Designing a minibinder against a serine-tRNA synthetase domain protein

The target is a serine-tRNA synthetase type 1 N-terminal domain-containing protein from Candidatus Collierbacteria, possibly just one domain of it: MIDLRQILQDKRNLLDRQLAEAKFTRDHAATPTESHSDKTRQNAEQLMDTLNDAKKKLQSLETGLNKLPPFSNTATANTLITLRTPLGVKNFLLVPDGFGGQTIGDTFLLSVSSTLAQSFLNKKAGYTFSFNGGVYQIIFLNPNK

The starting design is a minibinder of 63 residues: SELAEIFEKMDDEVINFLKREIRRLSRSGSKEDKELARILARYVREWNKMFGDPDEDVELLLQ

Backbone model:
């Protein structure tokens, strides 16, 4: 089982630590002169704004996880997929955008909006398709459990 | 295509290495390094479209 909520929580925890560090820098910038201390404080405030924007994006990722479809024997989000590819048999997990592009164990997290995923989205085991000049086939679909 | 085949062989560890190199090259004082960073960023964006995270803002690495 690949735990997408744990991945999201890890991203949130990192942002919270970075925000705390930026806030510490802002609140403890030395002020012997205005020019140096003001720039340090301003840079920390700009970083905090960037990190807060990143936290807002995490909320949209959480919304995507709340809307994950149940397993339906089709290539949909949160489905484990075994593909036959020109380079061999490979394991994927279809994921909402924002979670893709990484490997956990033997499974690559493939964003649903990637062009590879779009070639077989909503199809069933046995479906054969062409992608970038190669032939691919869905061998297995399994729930992410 | 040959580019797509090359990209399929690039795993996420290779992509993560390229991202670190893009950031390093972008912050160099060398114009040649900054141009290489832009070229590599284009490759990472194309890989993201096909296999990775299409929503990732790779342009941030160039700043």
């Amino acid at each position: 089982m690949i735990d997408l909520r744990q991945i999201l929580q890890d991203k949130r925890n990192l942002l919270d630590r970075q925000l705390a560090e930026a806030k510490f820098t802002r609140d403890h910038a030395a002020t012997p002169t205005e020019s140096h201390s003001d720039k340090t404080r301003q840079n920390a405030e700009q970083l905090m704004d960037t990190l807060n924007d990143a936290k807002k994006k995490l909320q949209s990722l959480e919304t995507g996880l709340n809307k994950l479809p149940p397993f339906s024997n089709t290539a949909t989000a949160n489905t484990l997929i075994t593909l036959r590819t020109p380079l061999g048999v490979k394991n994927f997990l279809l994921v909402p955008d924002g979670f893709g592009g990484q490997t956990i164990g033997d499974t690559f997290l493939l964003s649903v909006s990637s062009t590879l995923a779009q070639s077989f989205l909503n199809k069933k085991a046995g479906y054969t398709f062409s992608f970038n000049g190669g032939v691919y086939q869905i061998i297995f679909l399994n729930p992410n459990k | 295509s040959e580019l797509a085949e090359i990209f399929e062989k690039m795993d996420d560890e290779v992509i993560n290495f390229l991202k670190r190199e893009i950031r390093r090259l972008s912050r160099s004082g060398s114009k040649e390094d900054k141009e290489l960073a832009r070229i590599l960023a284009r490759y990472v964006r194309e890989w993201n479209k096909m296999f990775g995270d299409p929503d990732e803002d790779v342009e941030l690495l160039l700043q």

The site on the target combines the hydrophobic side chains of Leu87, Phe108, Leu116 and Phe131 with polar groups and a glycine-rich stretch beside Asp97. The binder's third helix reaches target Phe108, Leu116 and Phe131, and the loop after it runs past target Asp97 and Gly98. Its first helix meets target Leu87, Asn132 and Tyr136, while its second touches target Gln102 and Thr103.

All structures and changes in binding described here come from prediction, not measurement. Each round edits the working design, meaning the best so far, and is compared with it.

Round 1 tries F51Y in the third helix, where binder Phe51 rests against target Phe108, Leu116 and Phe131. Predicted binding is about the same, and the edit is not kept. Tyrosine touches the same residues, suggesting that its ring does the same job and its hydroxyl adds little. Elsewhere, binder Met10 picks up target Lys90 and Phe92, while binder Ala4 and Glu8 lose their contacts.

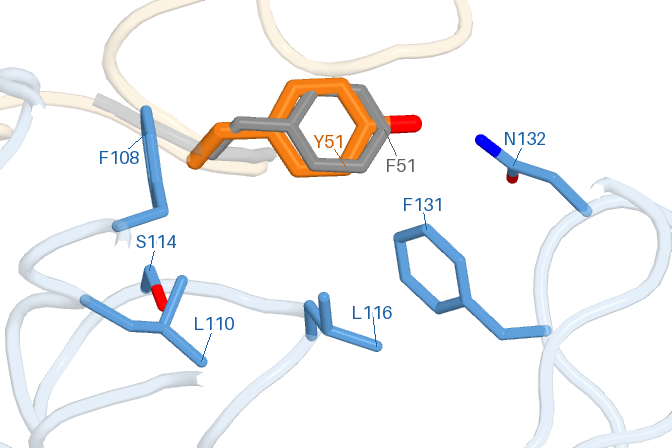
F51Y is shown with the old side chain in gray, the new one in orange, and target residues including Phe108, Leu116 and Phe131 in blue. Throughout, dashed lines are the polar contacts of just the one model drawn; some don't hold up in repeat predictions, and the text doesn't count them.

Round 2 combines E8Y, F51W and G52Q. Binder Glu8 touches target Leu87 and hydrogen-bonds to Tyr136, binder Phe51 sits in the hydrophobic patch, and the backbone of binder Gly52 bonds to target Ser111. The result is a large predicted loss, and the edits are dropped. The variant cannot be placed reliably on the target. All three side chains grow, so crowding is plausible, but no single edit can be blamed.

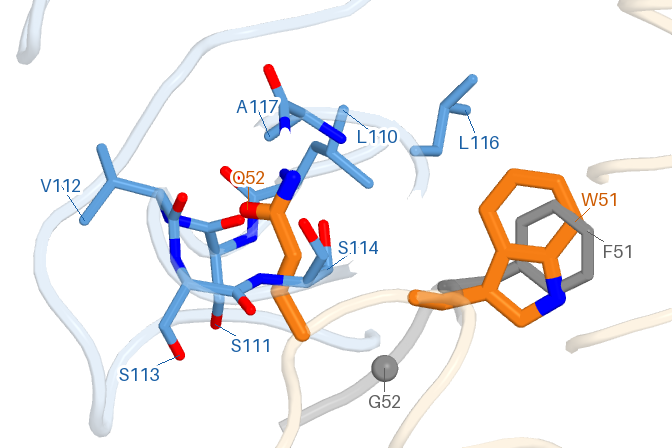
F51W and G52Q are overlaid on the earlier pose near target Leu110, Ser111 and Leu116.

Round 3 makes G52N alone, replacing the binder glycine that bonds to target Ser111. The calculation strongly disfavors it, so glycine stays. No dependable bound structure emerges. Glycine fits tight spaces and adopts backbone angles that are difficult for most residues, and either property could matter here at the end of the third helix.

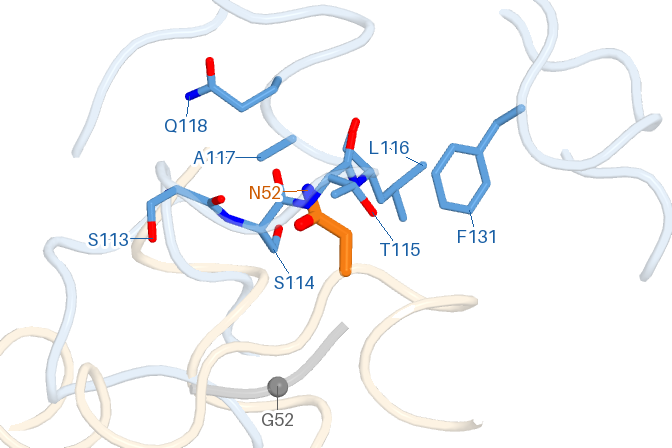
G52N is overlaid on the earlier pose near target Ser114, Thr115 and Leu116.

Round 4 tries F7L in the first helix, where binder Phe7 has no lasting contact with the target. Predicted binding is much stronger, and F7L enters the working design. Leucine makes no lasting contact either, but binder Met10 now meets target Lys90, Phe92 and Phe108, while binder Ala4 and Glu8 lose their partners. The smaller side chain may let the helix settle differently. Much of this rearrangement also appears in round 1 without benefit, so the contacts do not fully explain the gain.

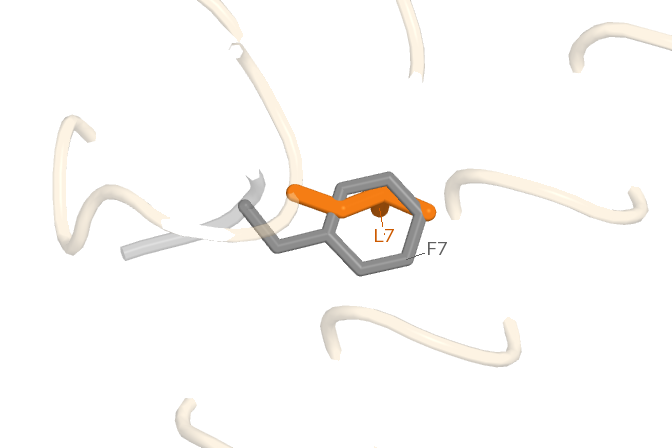
F7L is shown with no target residue near enough to draw.

Round 5 makes K49R at binder Lys49, whose backbone hydrogen-bonds to that of target Thr115. Predicted binding hardly changes, and lysine remains. Arginine keeps the bond and also leans against Thr115. Both side chains are long and positive, and the bond belongs to the main chain, which probably explains the tolerance.

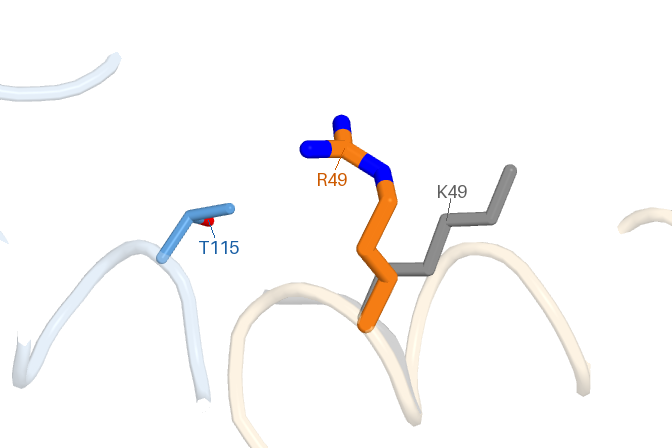
K49R is shown beside target Thr115.

Round 6 reverses a charge with E5K, at a first-helix glutamate that does not steadily touch the target. The variant is neither a better nor a poorer predicted binder and is set aside. Lysine also stays clear of the target, so the charge here seems to matter little.

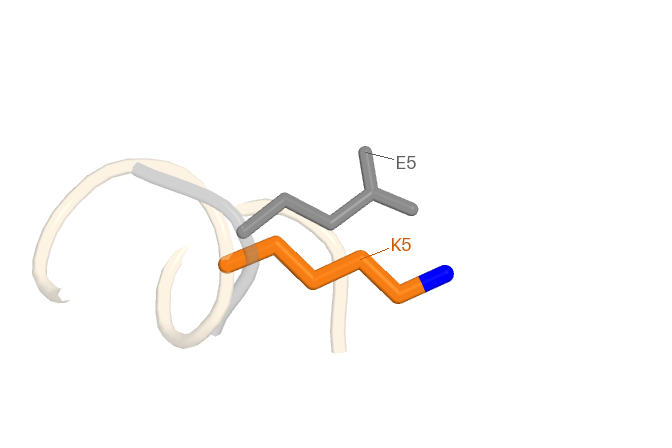
E5K is shown with no target residue within drawing distance.

Round 7 brings together D12S, F51L and D53I. Binder Asp12 lies against target Gln102 and Thr103, hydrogen-bonding to the latter's side chain and backbone. Binder Phe51 occupies the hydrophobic patch, and binder Asp53 bonds to the backbone of target Gly98. This variant is expected to be a much weaker binder and is discarded. Its placement is uncertain. Losing the aspartates' hydrogen bonds or the aromatic ring could each contribute.

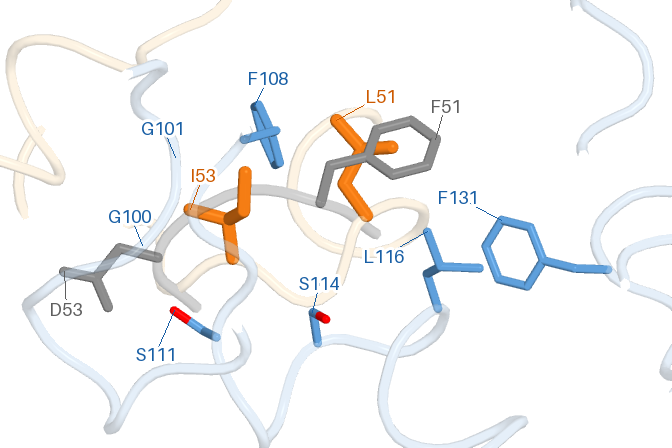
F51L and D53I are overlaid on the earlier pose near target Gly100, Phe108, Leu116 and Phe131.

Round 8 tries D55W in the binder's loop, where Asp55 sits near the similarly negative target Asp97. A large predicted loss follows, and the edit is dropped. Tryptophan touches and hydrogen-bonds to Asp97, while binder Asp53 now lies near that charge and binder Met10 loses contact with target Leu116. The new contacts do not account for the loss, though the bulky ring may be hard for this loop to accommodate.

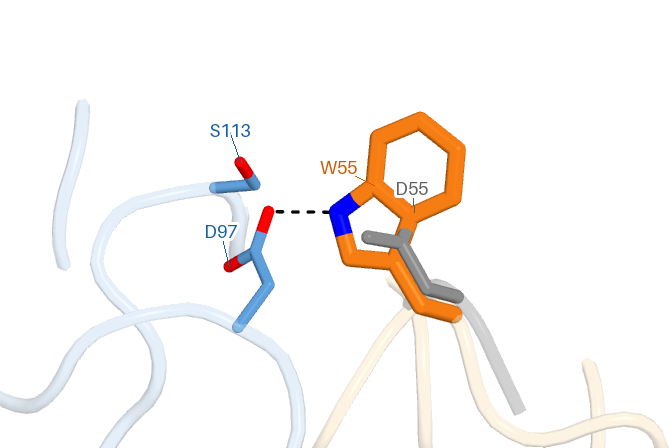
D55W is shown with target Asp97 and Ser113.

Round 9 combines E13K, K49R and M50L. Binder Glu13 has no regular target partner. Binder Lys49 and Met50 bond backbone to backbone with target Thr115 and Leu116, respectively, and the methionine touches target Phe131. The outcome is a predicted gain, and all three edits are carried forward. Arg49 forms further hydrogen bonds with Thr115, while Leu50 keeps methionine's contacts and adds both packing and a backbone bond to Thr115. Binder Ala4 and Glu8 now bond to target Asn132, and Glu8 regains target Leu87, as binder Met10 gives up its round 4 contacts. A closer fit around Thr115 may be the reason, but no edit earns the credit alone, and K49R by itself is neutral in round 5.

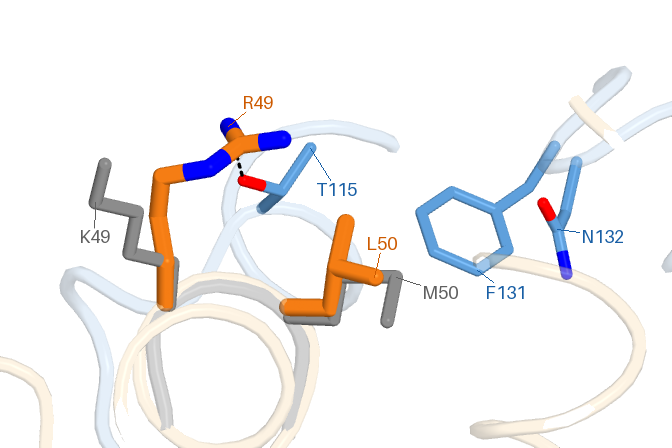
M50L and K49R are shown with target Thr115, Phe131 and Asn132.

Round 10 isolates D53I, replacing the binder aspartate that touches target Gly98 and bonds to its backbone. Predicted binding is far weaker, so aspartate is retained. The variant has no trustworthy position on the target. Exposed backbone in a glycine-rich stretch suits a small polar partner, and isoleucine probably fails because its branched hydrocarbon side chain cannot accept a hydrogen bond.

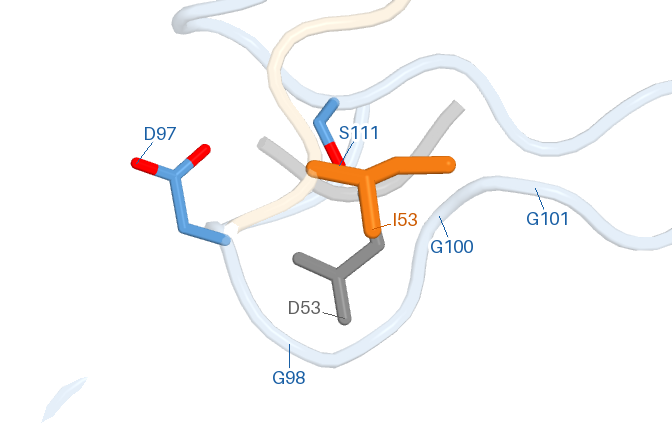
D53I is overlaid on the earlier pose near target Asp97, Gly98 and Gly100.

Round 11 makes W47Q in the third helix, where binder Trp47 lies across target Gly101 and Phe108. The variant is a far poorer predicted binder and is not kept. Its bound arrangement is unresolved. A target glycine leaves room for a broad ring to lie close to the backbone, and flexible, polar glutamine is unlikely to cover that surface or the adjoining phenylalanine as well.

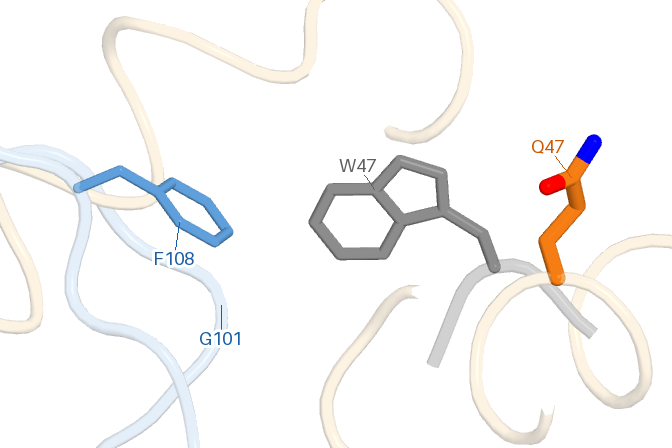
W47Q is overlaid on the earlier pose near target Gly101 and Phe108.

Round 12 tries E8F, L50F and D55Q. Binder Glu8 touches target Leu87 and bonds to Asn132 and Tyr136, binder Leu50 fits against target Thr115 and Phe131, and binder Asp55 adjoins target Asp97. The set is heavily disfavored by the calculation and dropped. The binder shifts on the target. Its Phe8 touches Leu87 and Tyr136 without hydrogen bonds, its Phe50 loses the backbone bond to Thr115, and its Ala4 releases Asn132, though Gln55 still touches Asp97. The added rings may cost more in polar contacts than they return in packing, but the effects cannot be separated.

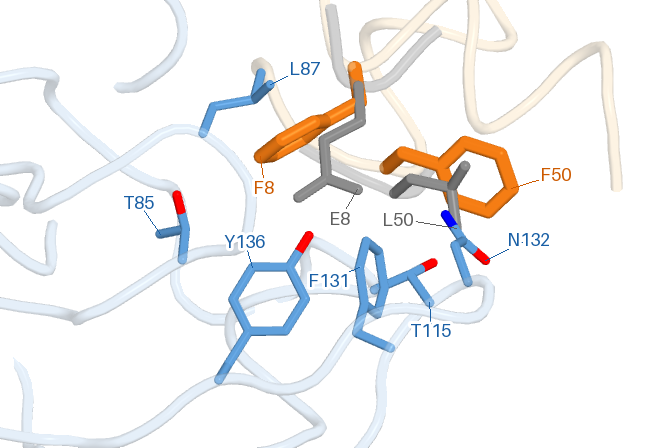
L50F and E8F are shown with target Leu87, Thr115, Phe131 and Tyr136.

Round 13 combines E5A, D12H and D53R. Binder Glu5 only grazes target Asn132, whereas binder Asp12 and Asp53 hydrogen-bond to target Thr103 and Gly98, respectively. Predicted binding is much weaker, and the working design stands. No convincing complex is modelled. As in round 7, removing both aspartates is a likely cause, since their carboxylates suit the target's backbone amides.

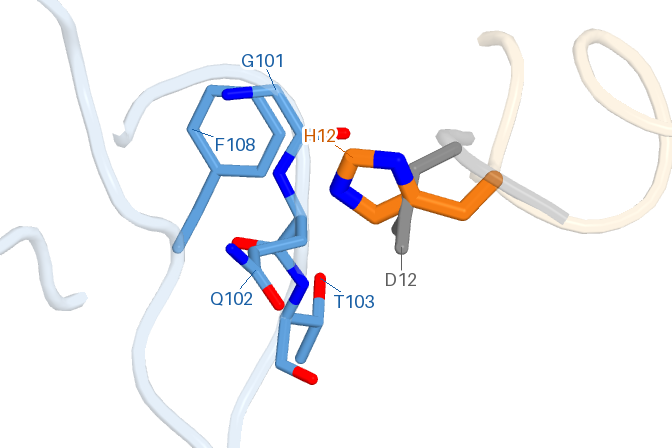
D12H is overlaid on the earlier pose near target Gln102 and Thr103.

Round 14 makes L50I. Binder Leu50 touches target Thr115 and Phe131 and bonds to the backbones of Thr115 and Leu116. The predicted loss is large, so leucine stays. Isoleucine keeps the contacts with Leu116 and Phe131 but loses those with Thr115. The two side chains are isomers, which points to shape: branching next to the backbone may prevent a close approach to Thr115.

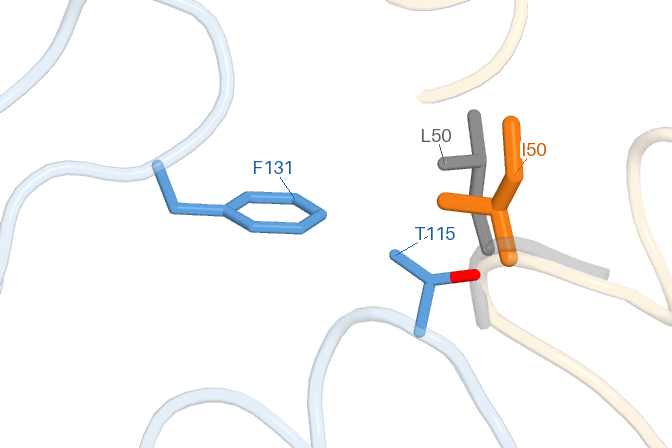
L50I is shown with target Thr115 and Phe131.

Round 15 applies G52N to the current working design, in which binder Gly52 still bonds through its backbone to target Ser111. The variant is expected to be a far weaker binder and is discarded. As in round 3, it cannot be positioned with confidence, suggesting that the neighboring edits have not eased the need for glycine.

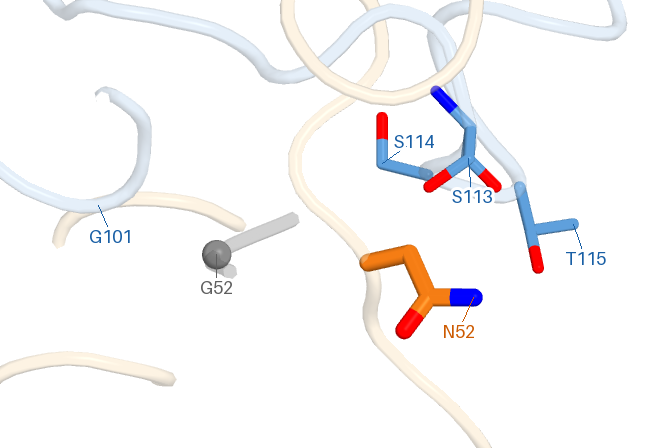
G52N is overlaid on the earlier pose near target Gly101, Ser114 and Thr115.

Round 16 tries D55S, where binder Asp55 touches target Asp97 despite their shared charge. The calculation favors the edit, and it joins the working design. Serine keeps the contact and presumably relieves the repulsion without the bulk of tryptophan. Binder Asp53 now sits near Asp97, as in round 8, so that proximity alone is unlikely to explain the earlier loss. Binder Gly52 also loses its bond to target Ser111, hinting that its size or flexibility matters more than that bond.

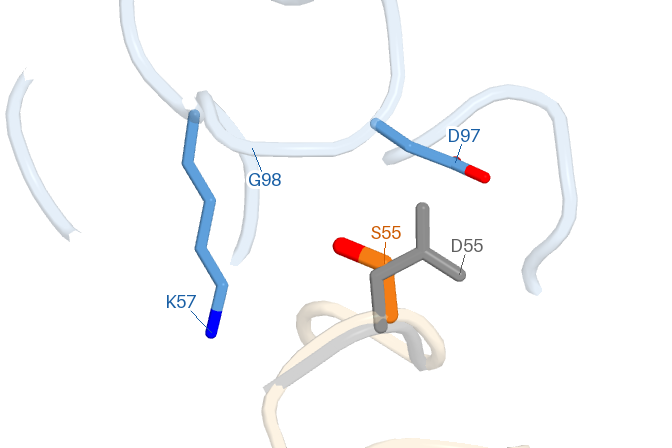
D55S is shown with target Lys57, Asp97 and Gly98.

Round 17 groups A4G, D53Q and P54D. The backbone of binder Ala4 bonds to target Asn132, binder Asp53 bonds to target Gly98 and touches Gly100, and binder Pro54 rests on target Ser113 and Ser114. The variant is a much poorer predicted binder and is dropped. Its contacts cannot be assigned reliably. Possible causes include a less stable first helix, a looser loop and a disturbed bond to Gly98.

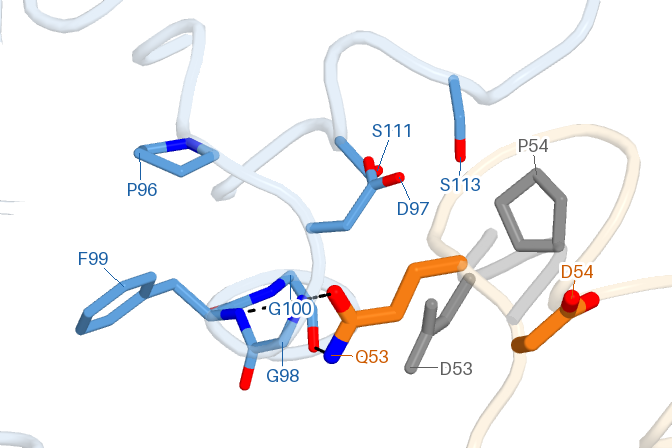
D53Q and P54D are shown with target Asp97, Gly98, Gly100 and Ser113.

Round 18 combines E5L, G52F and D53Q. Binder Glu5 brushes target Asn132, binder Gly52 skims target Gly100, Gly101, Ser111 and Ser114, and binder Asp53 holds the backbone of target Gly98. There is a large predicted loss, and none of the edits is kept. No clear binding mode emerges. A ring in glycine's narrow space is a plausible cause, given the G52N results, though the other edits may contribute.

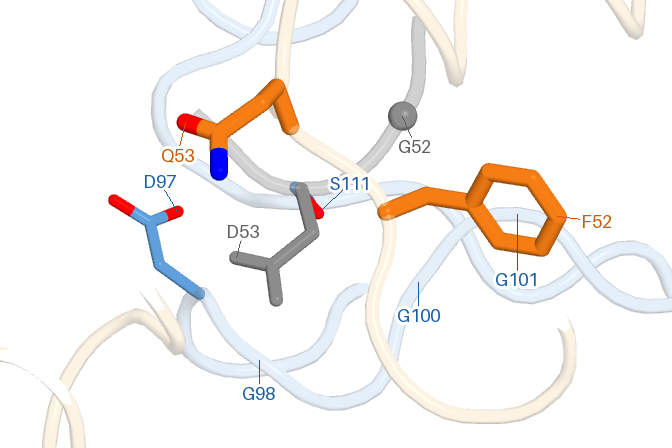
D53Q and G52F are shown with target Gly98, Gly100, Gly101 and Ser111.

The best design overall comes from round 16 and carries F7L, E13K, K49R, M50L and D55S. Its interface is modelled with confidence, and it is expected to be a much stronger binder than the start. Its sequence is: SELAEILEKMDDKVINFLKREIRRLSRSGSKEDKELARILARYVREWNRLFGDPSEDVELLLQ

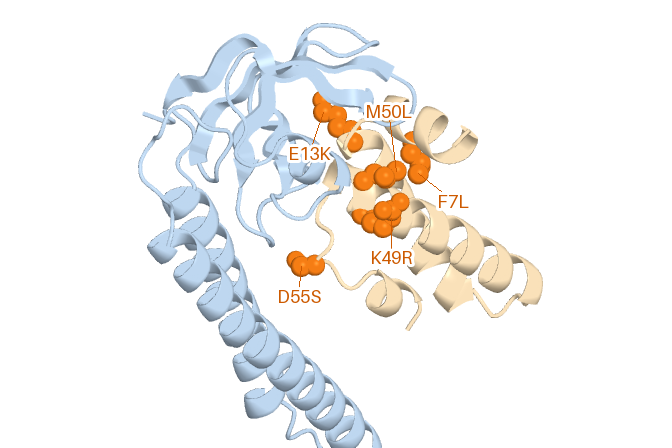
The final complex is shown with the target in pale blue, the binder in pale orange, and side chains that differ from the start as orange spheres.

Against this target, the predictions favor an interface built around the end of the binder's third helix and the following loop. They favor tryptophan at 47 over target Gly101 and Phe108, and an aromatic ring at 51 against target Leu116 and Phe131, where phenylalanine and tyrosine fare alike. Binder positions 49 and 50 pair with the backbone of target Thr115 and Leu116. The best design has arginine and leucine there, while isoleucine at 50 is strongly disfavored. Glycine is preferred at 52, aspartate at 53 for the backbone of target Gly98, and small, neutral serine at 55 beside target Asp97.

Around this center, the best design retains Glu8, Asp12 and Pro54, which meet target Tyr136, Thr103 and Ser114, respectively, although none is tested alone. Leucine at binder position 7 is strongly favored despite having no steady target contact. The predictions argue against adding bulk at 52 or 55, replacing the ring at 47 with a small polar group, and trading the hydrogen bond at 53 for a hydrophobic side chain.